Side-chain replacements in a nanobody modelled against the toxin RelE

The starting design is a 119-residue nanobody that sits against the strands of its target, the addiction module toxin RelE from Rhodospirillales, and touches it with all three CDR loops. The structures are predictions and every binding outcome is inferred from them, with nothing measured. Residues are numbered sequentially along each chain, not by an antibody scheme.

Target sequence: MRVISKKKLRQFWEMQGRENSKTELEVWYDVTNKAQWQHFDDVKQSFGSRVDLAYGKTVFDVRNNKYRLICSIDYQRHGVLVLWIGTHKEYDELNKNKGKKLKEL

Starting nanobody: EVQLVESGGGLVQPGGSLRLSCAASGRSISNYIMGWFRQAPGQEREFVALILWDGTIKDYSDSAKGRFTISRDNAKNTVYLQMNSLKPEDTGVYFCAASEGSDDDWDYWGQGTQVTVSS

Backbone model:
Amino acid sequence: MRVISKKKLRQFWEMQGRENSKTELEVWYDVTNKAQWQHFDDVKQSFGSRVDLAYGKTVFDVRNNKYRLICSIDYQRHGVLVLWIGTHKEYDELNKNKGKKLKEL
Amino acid sequence: EVQLVESGGGLVQPGGSLRLSCAASGRSISNYIMGWFRQAPGQEREFVALILWDGTIKDYSDSAKGRFTISRDNAKNTVYLQMNSLKPEDTGVYFCAASEGSDDDWDYWGQGTQVTVSS
């Protein structure tokens, strides 16, 4: 898959207090960049319980439930758009009020 | 090689709207990720919006979200930026860009169109 973009991942782990996300995000990037997902079941094969769907977006658990990564996936052209990265706590705020802010991503 | 030409910039009052167009030539934009960037005087160029190949997947900067809409018409080889609720902070030169590679890089750029938001 083409990841749009690795720069957004790097900007996150370069933030103060986010440095420990680097190794796991690099692993996520390597797996995703090499993958040829045709549908969500393929994503589930790659990431198991660490991936789920929410409001049409694909949500990844990074570093044992410490971080969340939210993407939109184009299965036809094999693109993965990184919409949002944050802590589990920040994700819970997005998902408040029946996912109001999460839906708006 | 693709060539990009922006148009639709101008002077507008705060709260007003503009629609920018980016006409592409040389190649079809259907194979490119397309984006809009802007640059205010003395500032670095900043991301505004991007749109993937078929136009269904989009992303926006925080300042653009909720006010701006990127769209593409691959048949007309054109990308648009609808800008609503404009603020003085939106003033700058707006650039269209195209990406064809596997990198984070934007390979092709237009010359830009000036947007000025002033009372």

In CDR1, S30 and N31 hydrogen-bond to the target's loop residue R77, and I33 rests on target R2 and I4. CDR2 lays L50, W53 and I57 across a patch formed by target S72, D74, R77, G79 and L81. Its D54 lies near the like-charged target D74, and its D59 forms a salt bridge with target K8. In CDR3, S99 and G101 hydrogen-bond to target R2, while D104 reaches the target backbone at K6 and K7. Each design below changes one nanobody residue in the incumbent, the best design up to that point, and is compared with it.

S30->F, in CDR1, is predicted to bind much more weakly and is dropped. The serine hydrogen-bonds to target R77 through the backbone, and with phenylalanine the complex cannot be modelled reliably. Since phenylalanine has the same backbone groups, the likelier problem is that its ring crowds the site or disturbs the loop.

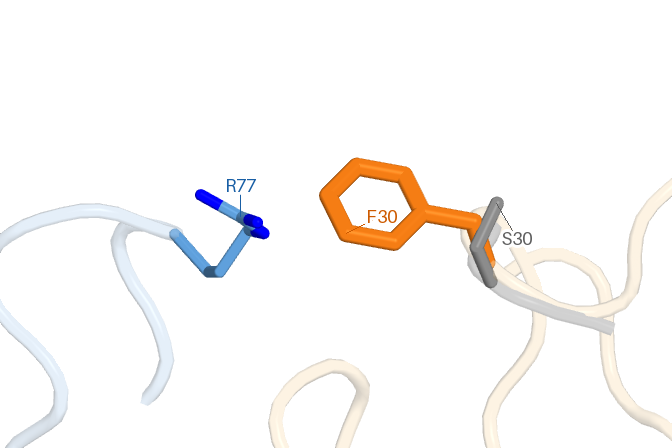
S30->F beside target R77, with the old side chain in gray, the new one in orange and the target in blue. Throughout, dashed lines are the polar contacts of just the one model drawn; the discussion ignores those that don't recur across predictions.

I33->E comes out far behind in the prediction and is discarded. This CDR1 isoleucine lies against target R2 and I4, whereas the glutamate variant finds no dependable placement. An acid might seem a good partner for the arginine, but it probably puts charge where the target's I4 is better served by hydrocarbon.

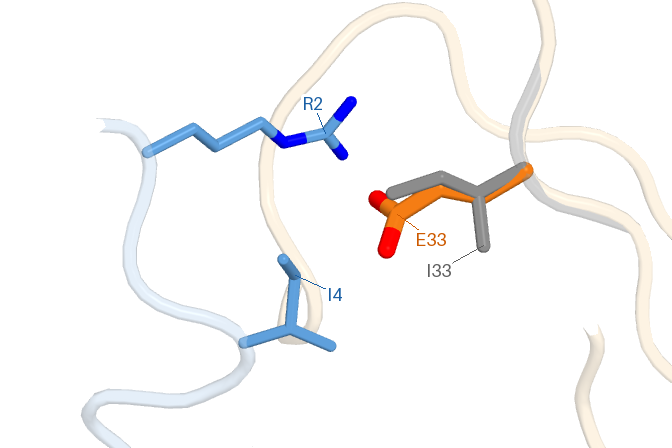
I33->E with target R2 and I4, the variant laid onto the earlier design's pose.

With L52->P, in CDR2, the modelled interaction gets much weaker, so leucine stays. It only grazes target I4, D74 and L81, yet the proline variant has no convincing binding mode. Proline removes a backbone NH and restricts the chain, which may distort the loop that presents the neighboring W53.

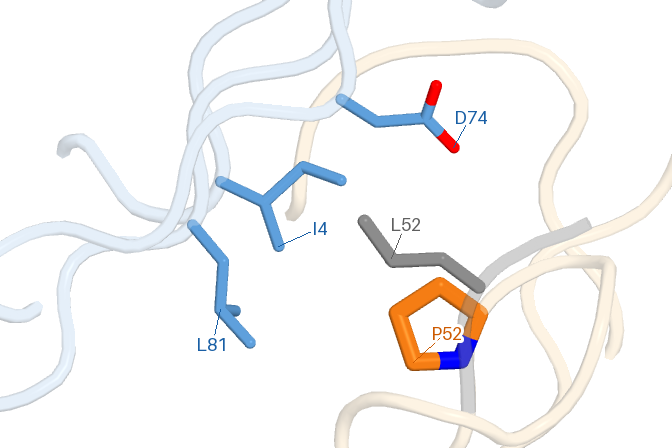
L52->P with target I4, D74 and L81.

S28->T is predicted to be neutral and is not adopted. Neither residue keeps up a contact with the target, so the added methyl group in this part of CDR1 appears to have little to act on.

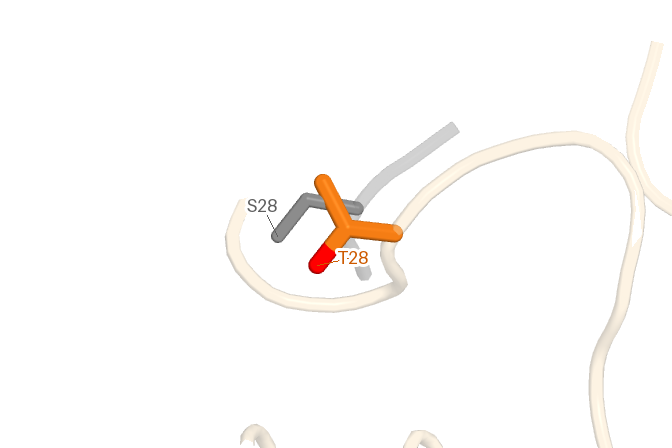
S28->T, with no target residue close enough to be drawn.

W53->H is predicted to be strongly deleterious, leaving the incumbent in place. The CDR2 tryptophan spreads over target D74, R77 and G79, and with histidine the docking becomes uncertain. A glycine leaves room on the target surface for a broad, flat ring, and the smaller, more polar imidazole probably cannot cover the same area.

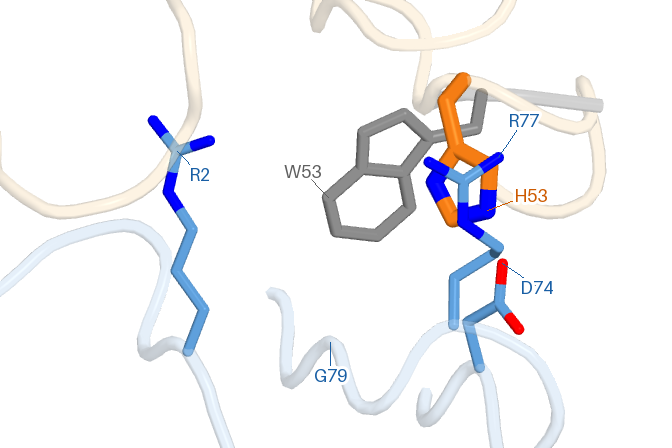
W53->H with target R2, D74, R77 and G79, the variant laid onto the earlier design's pose.

G55->P is predicted to bind more tightly and becomes the incumbent. Neither residue has a lasting target contact, but the surrounding CDR2 engages more closely: L52 settles against target L81, and D54 gains a backbone hydrogen bond to target D74. In exchange, target R2 loses its contact with I33 and its hydrogen bond to G101. A plausible reading is that proline stiffens the loop in a shape that suits the target.

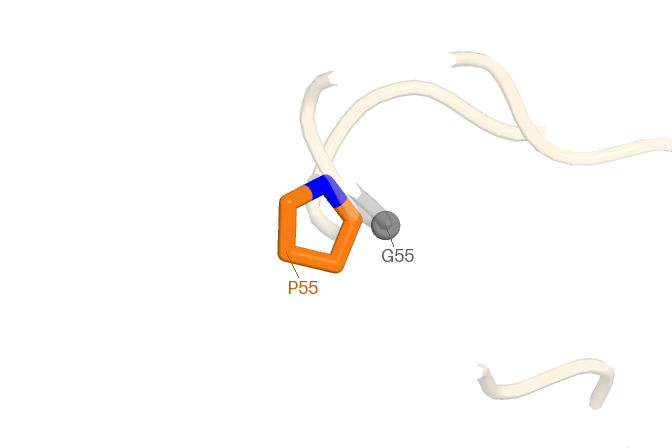
G55->P, with no target residue near enough to appear.

L52->Y comes out far behind in the prediction and is set aside. The leucine now rests on target L81, while tyrosine leaves the nanobody without a reliable placement. Together with the proline result, this suggests a position sensitive to shape, where leucine fits and a long aromatic side chain may lack room.

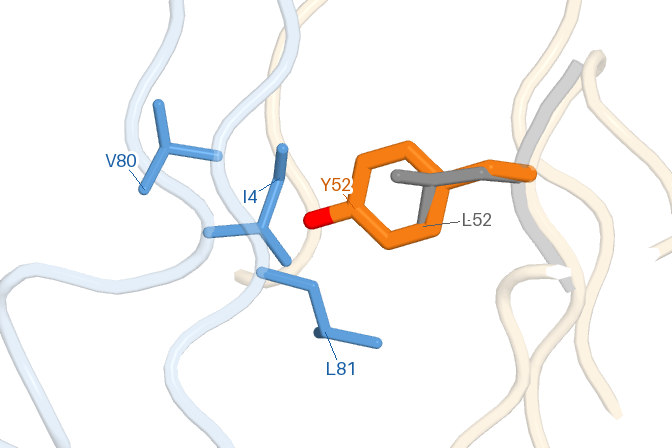
L52->Y with target I4, V80 and L81, the variant laid onto the earlier design's pose.

With S102->Y, in CDR3, the modelled interaction gets stronger, and the tyrosine is carried forward alongside P55. Both side chains lie against target R2, and D104 actually loses its hydrogen bond and packing with target S5, so the pattern of contacts does not explain the gain. An aromatic ring may simply offer the long arginine side chain more surface than serine does.

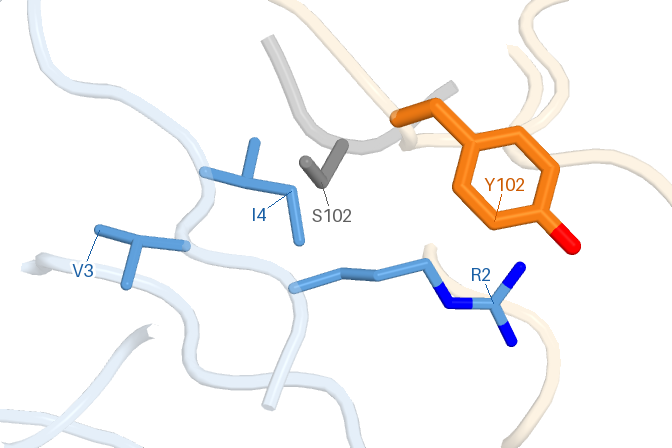
S102->Y with target R2, V3 and I4.

E100->M leaves the predicted binding about the same, and glutamate is retained. Either residue hydrogen-bonds to target R2 through the backbone, which may be why this CDR3 position can exchange a charged side chain for a nonpolar one with little effect.

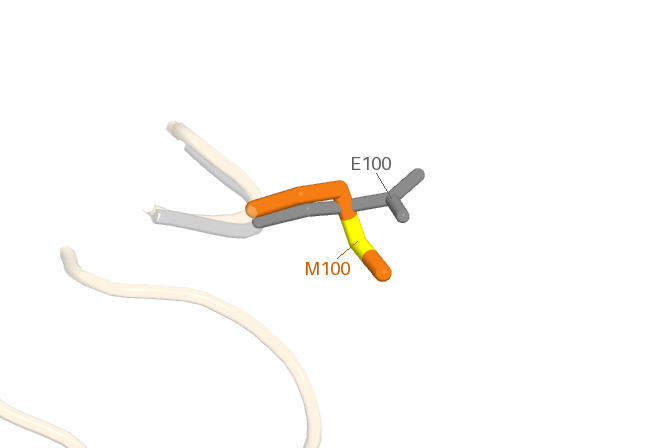
E100->M, with no target residue within drawing distance.

L50->N is predicted to bind much more weakly and goes no further. The CDR2 leucine sits against target L81, but asparagine only brushes I4 and L81. The nanobody also shifts on the target, and its I57 loses touch with target S72. A shorter, polar amide is probably a poor substitute in this leucine-to-leucine contact.

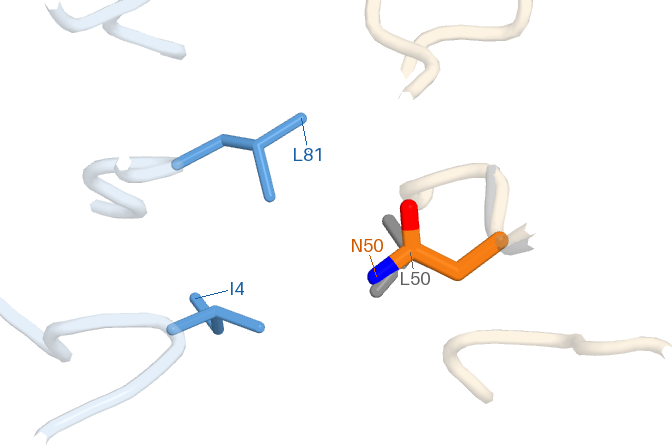
L50->N with target I4 and L81.

L50->W is also predicted to be strongly deleterious, so leucine remains. The contact with target L81 gives way to a complex that cannot be placed with confidence. Hydrophobicity alone does not seem sufficient, and the two replacements together point to a need for a nonpolar side chain of about leucine's size.

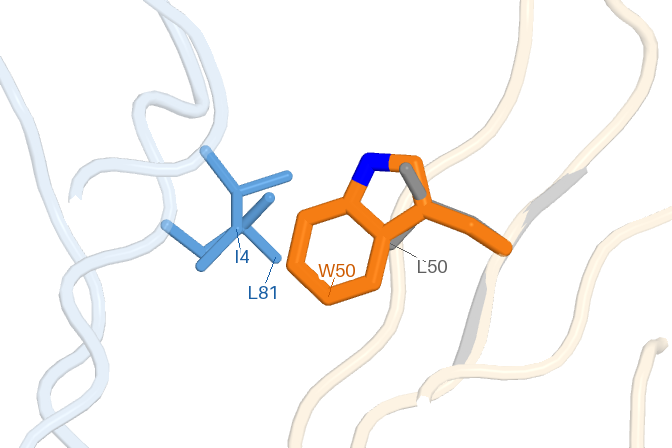
L50->W with target I4 and L81, the variant laid onto the earlier design's pose.

I57->Y comes out far behind in the prediction and is not kept. The CDR2 isoleucine touches target S72, D74 and L81. Tyrosine keeps the first two and adds both packing and a hydrogen bond to the backbone at target I73, but it leaves L81. Nanobody L50 and L52 come away from L81 too, and S30 loses its bond to target R77. The new hydrogen bond apparently cannot make up for breaking the nonpolar cluster.

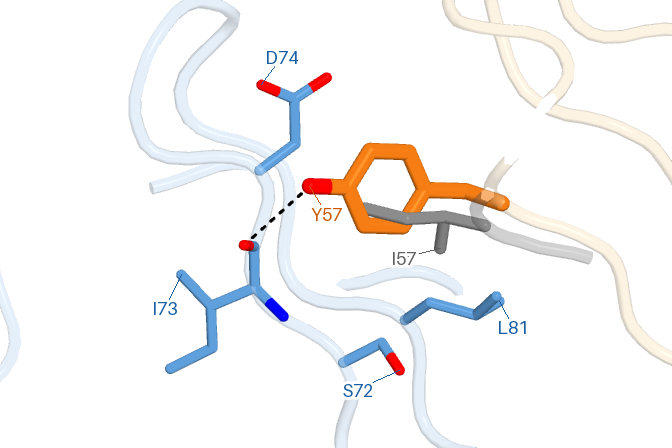
I57->Y with target S72, I73, D74 and L81.

With D104->L, the modelled interaction gets much weaker, and the incumbent stands. The CDR3 aspartate hydrogen-bonds to the backbone of target K6 and K7, near the start of a helix, where exposed NH groups commonly suit a carboxylate. Leucine cannot accept those bonds and instead meets target I4, as W53 and Y102 now do. Meanwhile W53 and E100 lose their contacts with target R2, and D59 leaves target L81. The extra nonpolar contact seems a poor trade for the polar anchor.

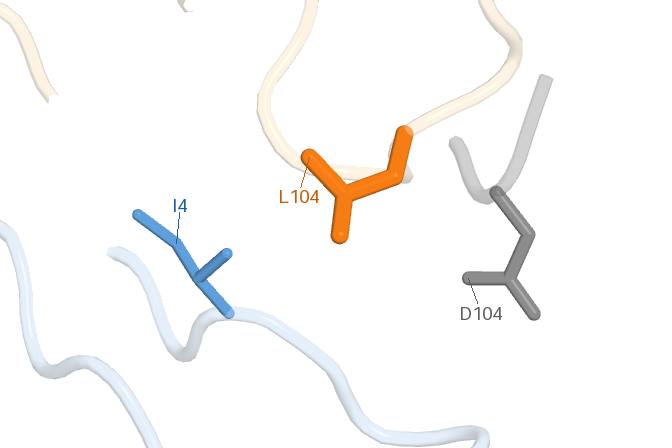
D104->L with target I4, the old binder laid onto the new pose.

D59->T is predicted to bind much more weakly and is dropped. The CDR2 aspartate pairs with target K8 and touches target L81 and L83, whereas threonine retains only L81. With no other changes in contact, the lost salt bridge is the likeliest cause, though the lost L83 contact may contribute.

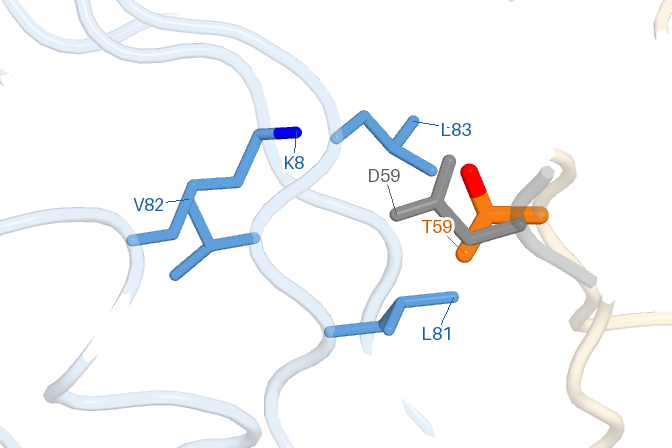
D59->T with target K8, L81, V82 and L83.

N31->D is predicted to be beneficial and joins P55 and Y102 in the incumbent. By this stage the CDR1 asparagine makes only a glancing contact with target R77, and aspartate turns it into a salt bridge. The two side chains are nearly the same shape, so the gain most likely comes from the complementary charge.

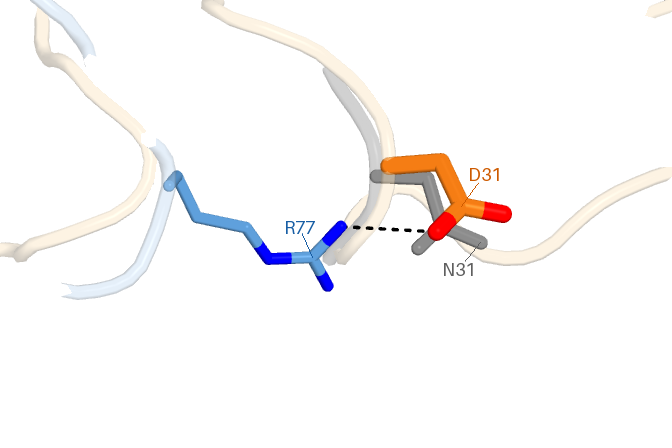
N31->D with target R77.

Y102->T comes out behind in the prediction, so tyrosine stays. Threonine still touches target R2, but W53 loses target G79, and D104 loses its packing and backbone hydrogen bond with target K6. Both small hydroxyl side chains tried here trail tyrosine, which suggests that the ring matters, perhaps by helping to seat the nanobody as a whole.

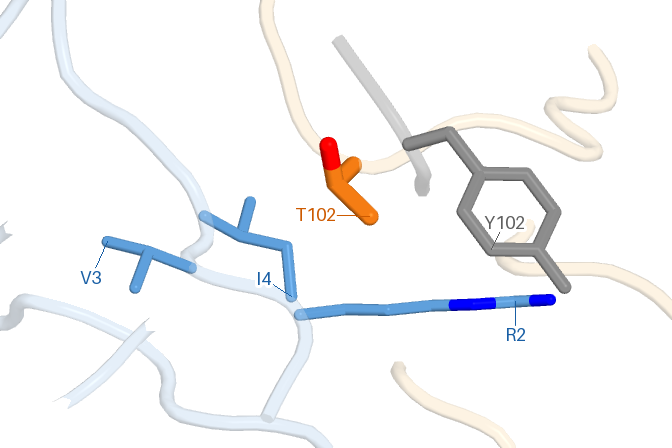
Y102->T with target R2, V3 and I4.

D59->E is predicted to bind more weakly and is not adopted. Glutamate preserves the salt bridge to target K8 and the contacts with target L81 and L83, although W53 comes off target G79. It costs less than threonine did, suggesting that charge matters most and that the extra methylene may nudge CDR2 out of its preferred position.

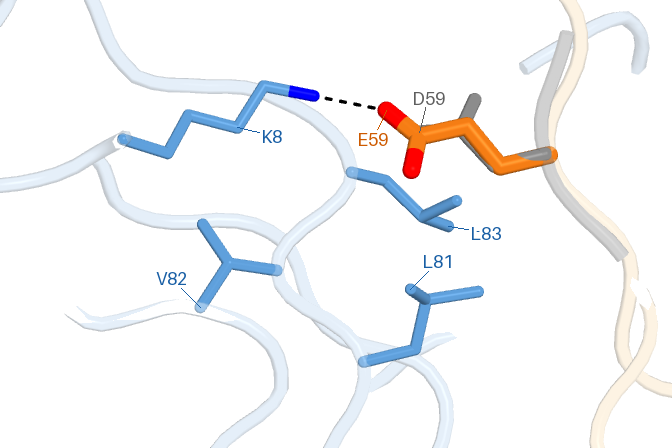
D59->E with target K8, L81, V82 and L83.

The best design overall is N31->D + G55->P + S102->Y. It is predicted to bind much more tightly than the start, and its interface is modelled with confidence.

Final nanobody: EVQLVESGGGLVQPGGSLRLSCAASGRSISDYIMGWFRQAPGQEREFVALILWDPTIKDYSDSAKGRFTISRDNAKNTVYLQMNSLKPEDTGVYFCAASEGYDDDWDYWGQGTQVTVSS

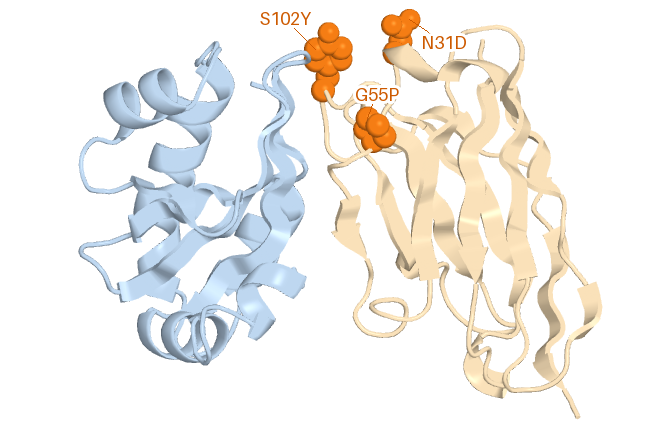
The whole final complex, with the target in pale blue, the nanobody in pale orange and the side chains that differ from the start as orange spheres.

Against this target, the predictions favor a closely fitted nonpolar center. Nanobody L50, L52 and I57 gather around target L81, I33 meets target I4, and the large ring of W53 spans target R2, I4, D74, R77 and G79. Around that center they favor short acidic side chains: D31 for target R77, D59 for target K8, and D104 for the target backbone at K6 and K7. They also favor tyrosine at nanobody position 102 against target R2, serine at 30, and proline at 55, where it probably shapes the loop. Positions 28 and 100 each tolerate the one replacement tried.

The changes to avoid, on these predictions, are aromatic bulk at nanobody positions 30, 50, 52 and 57, polar or charged residues at 33 and 50, proline at 52, and smaller side chains at 53 and 102. The aspartates at 59 and 104 are best left intact, since removing either charge is heavily penalized in the models and even lengthening the one at 59 carries a cost.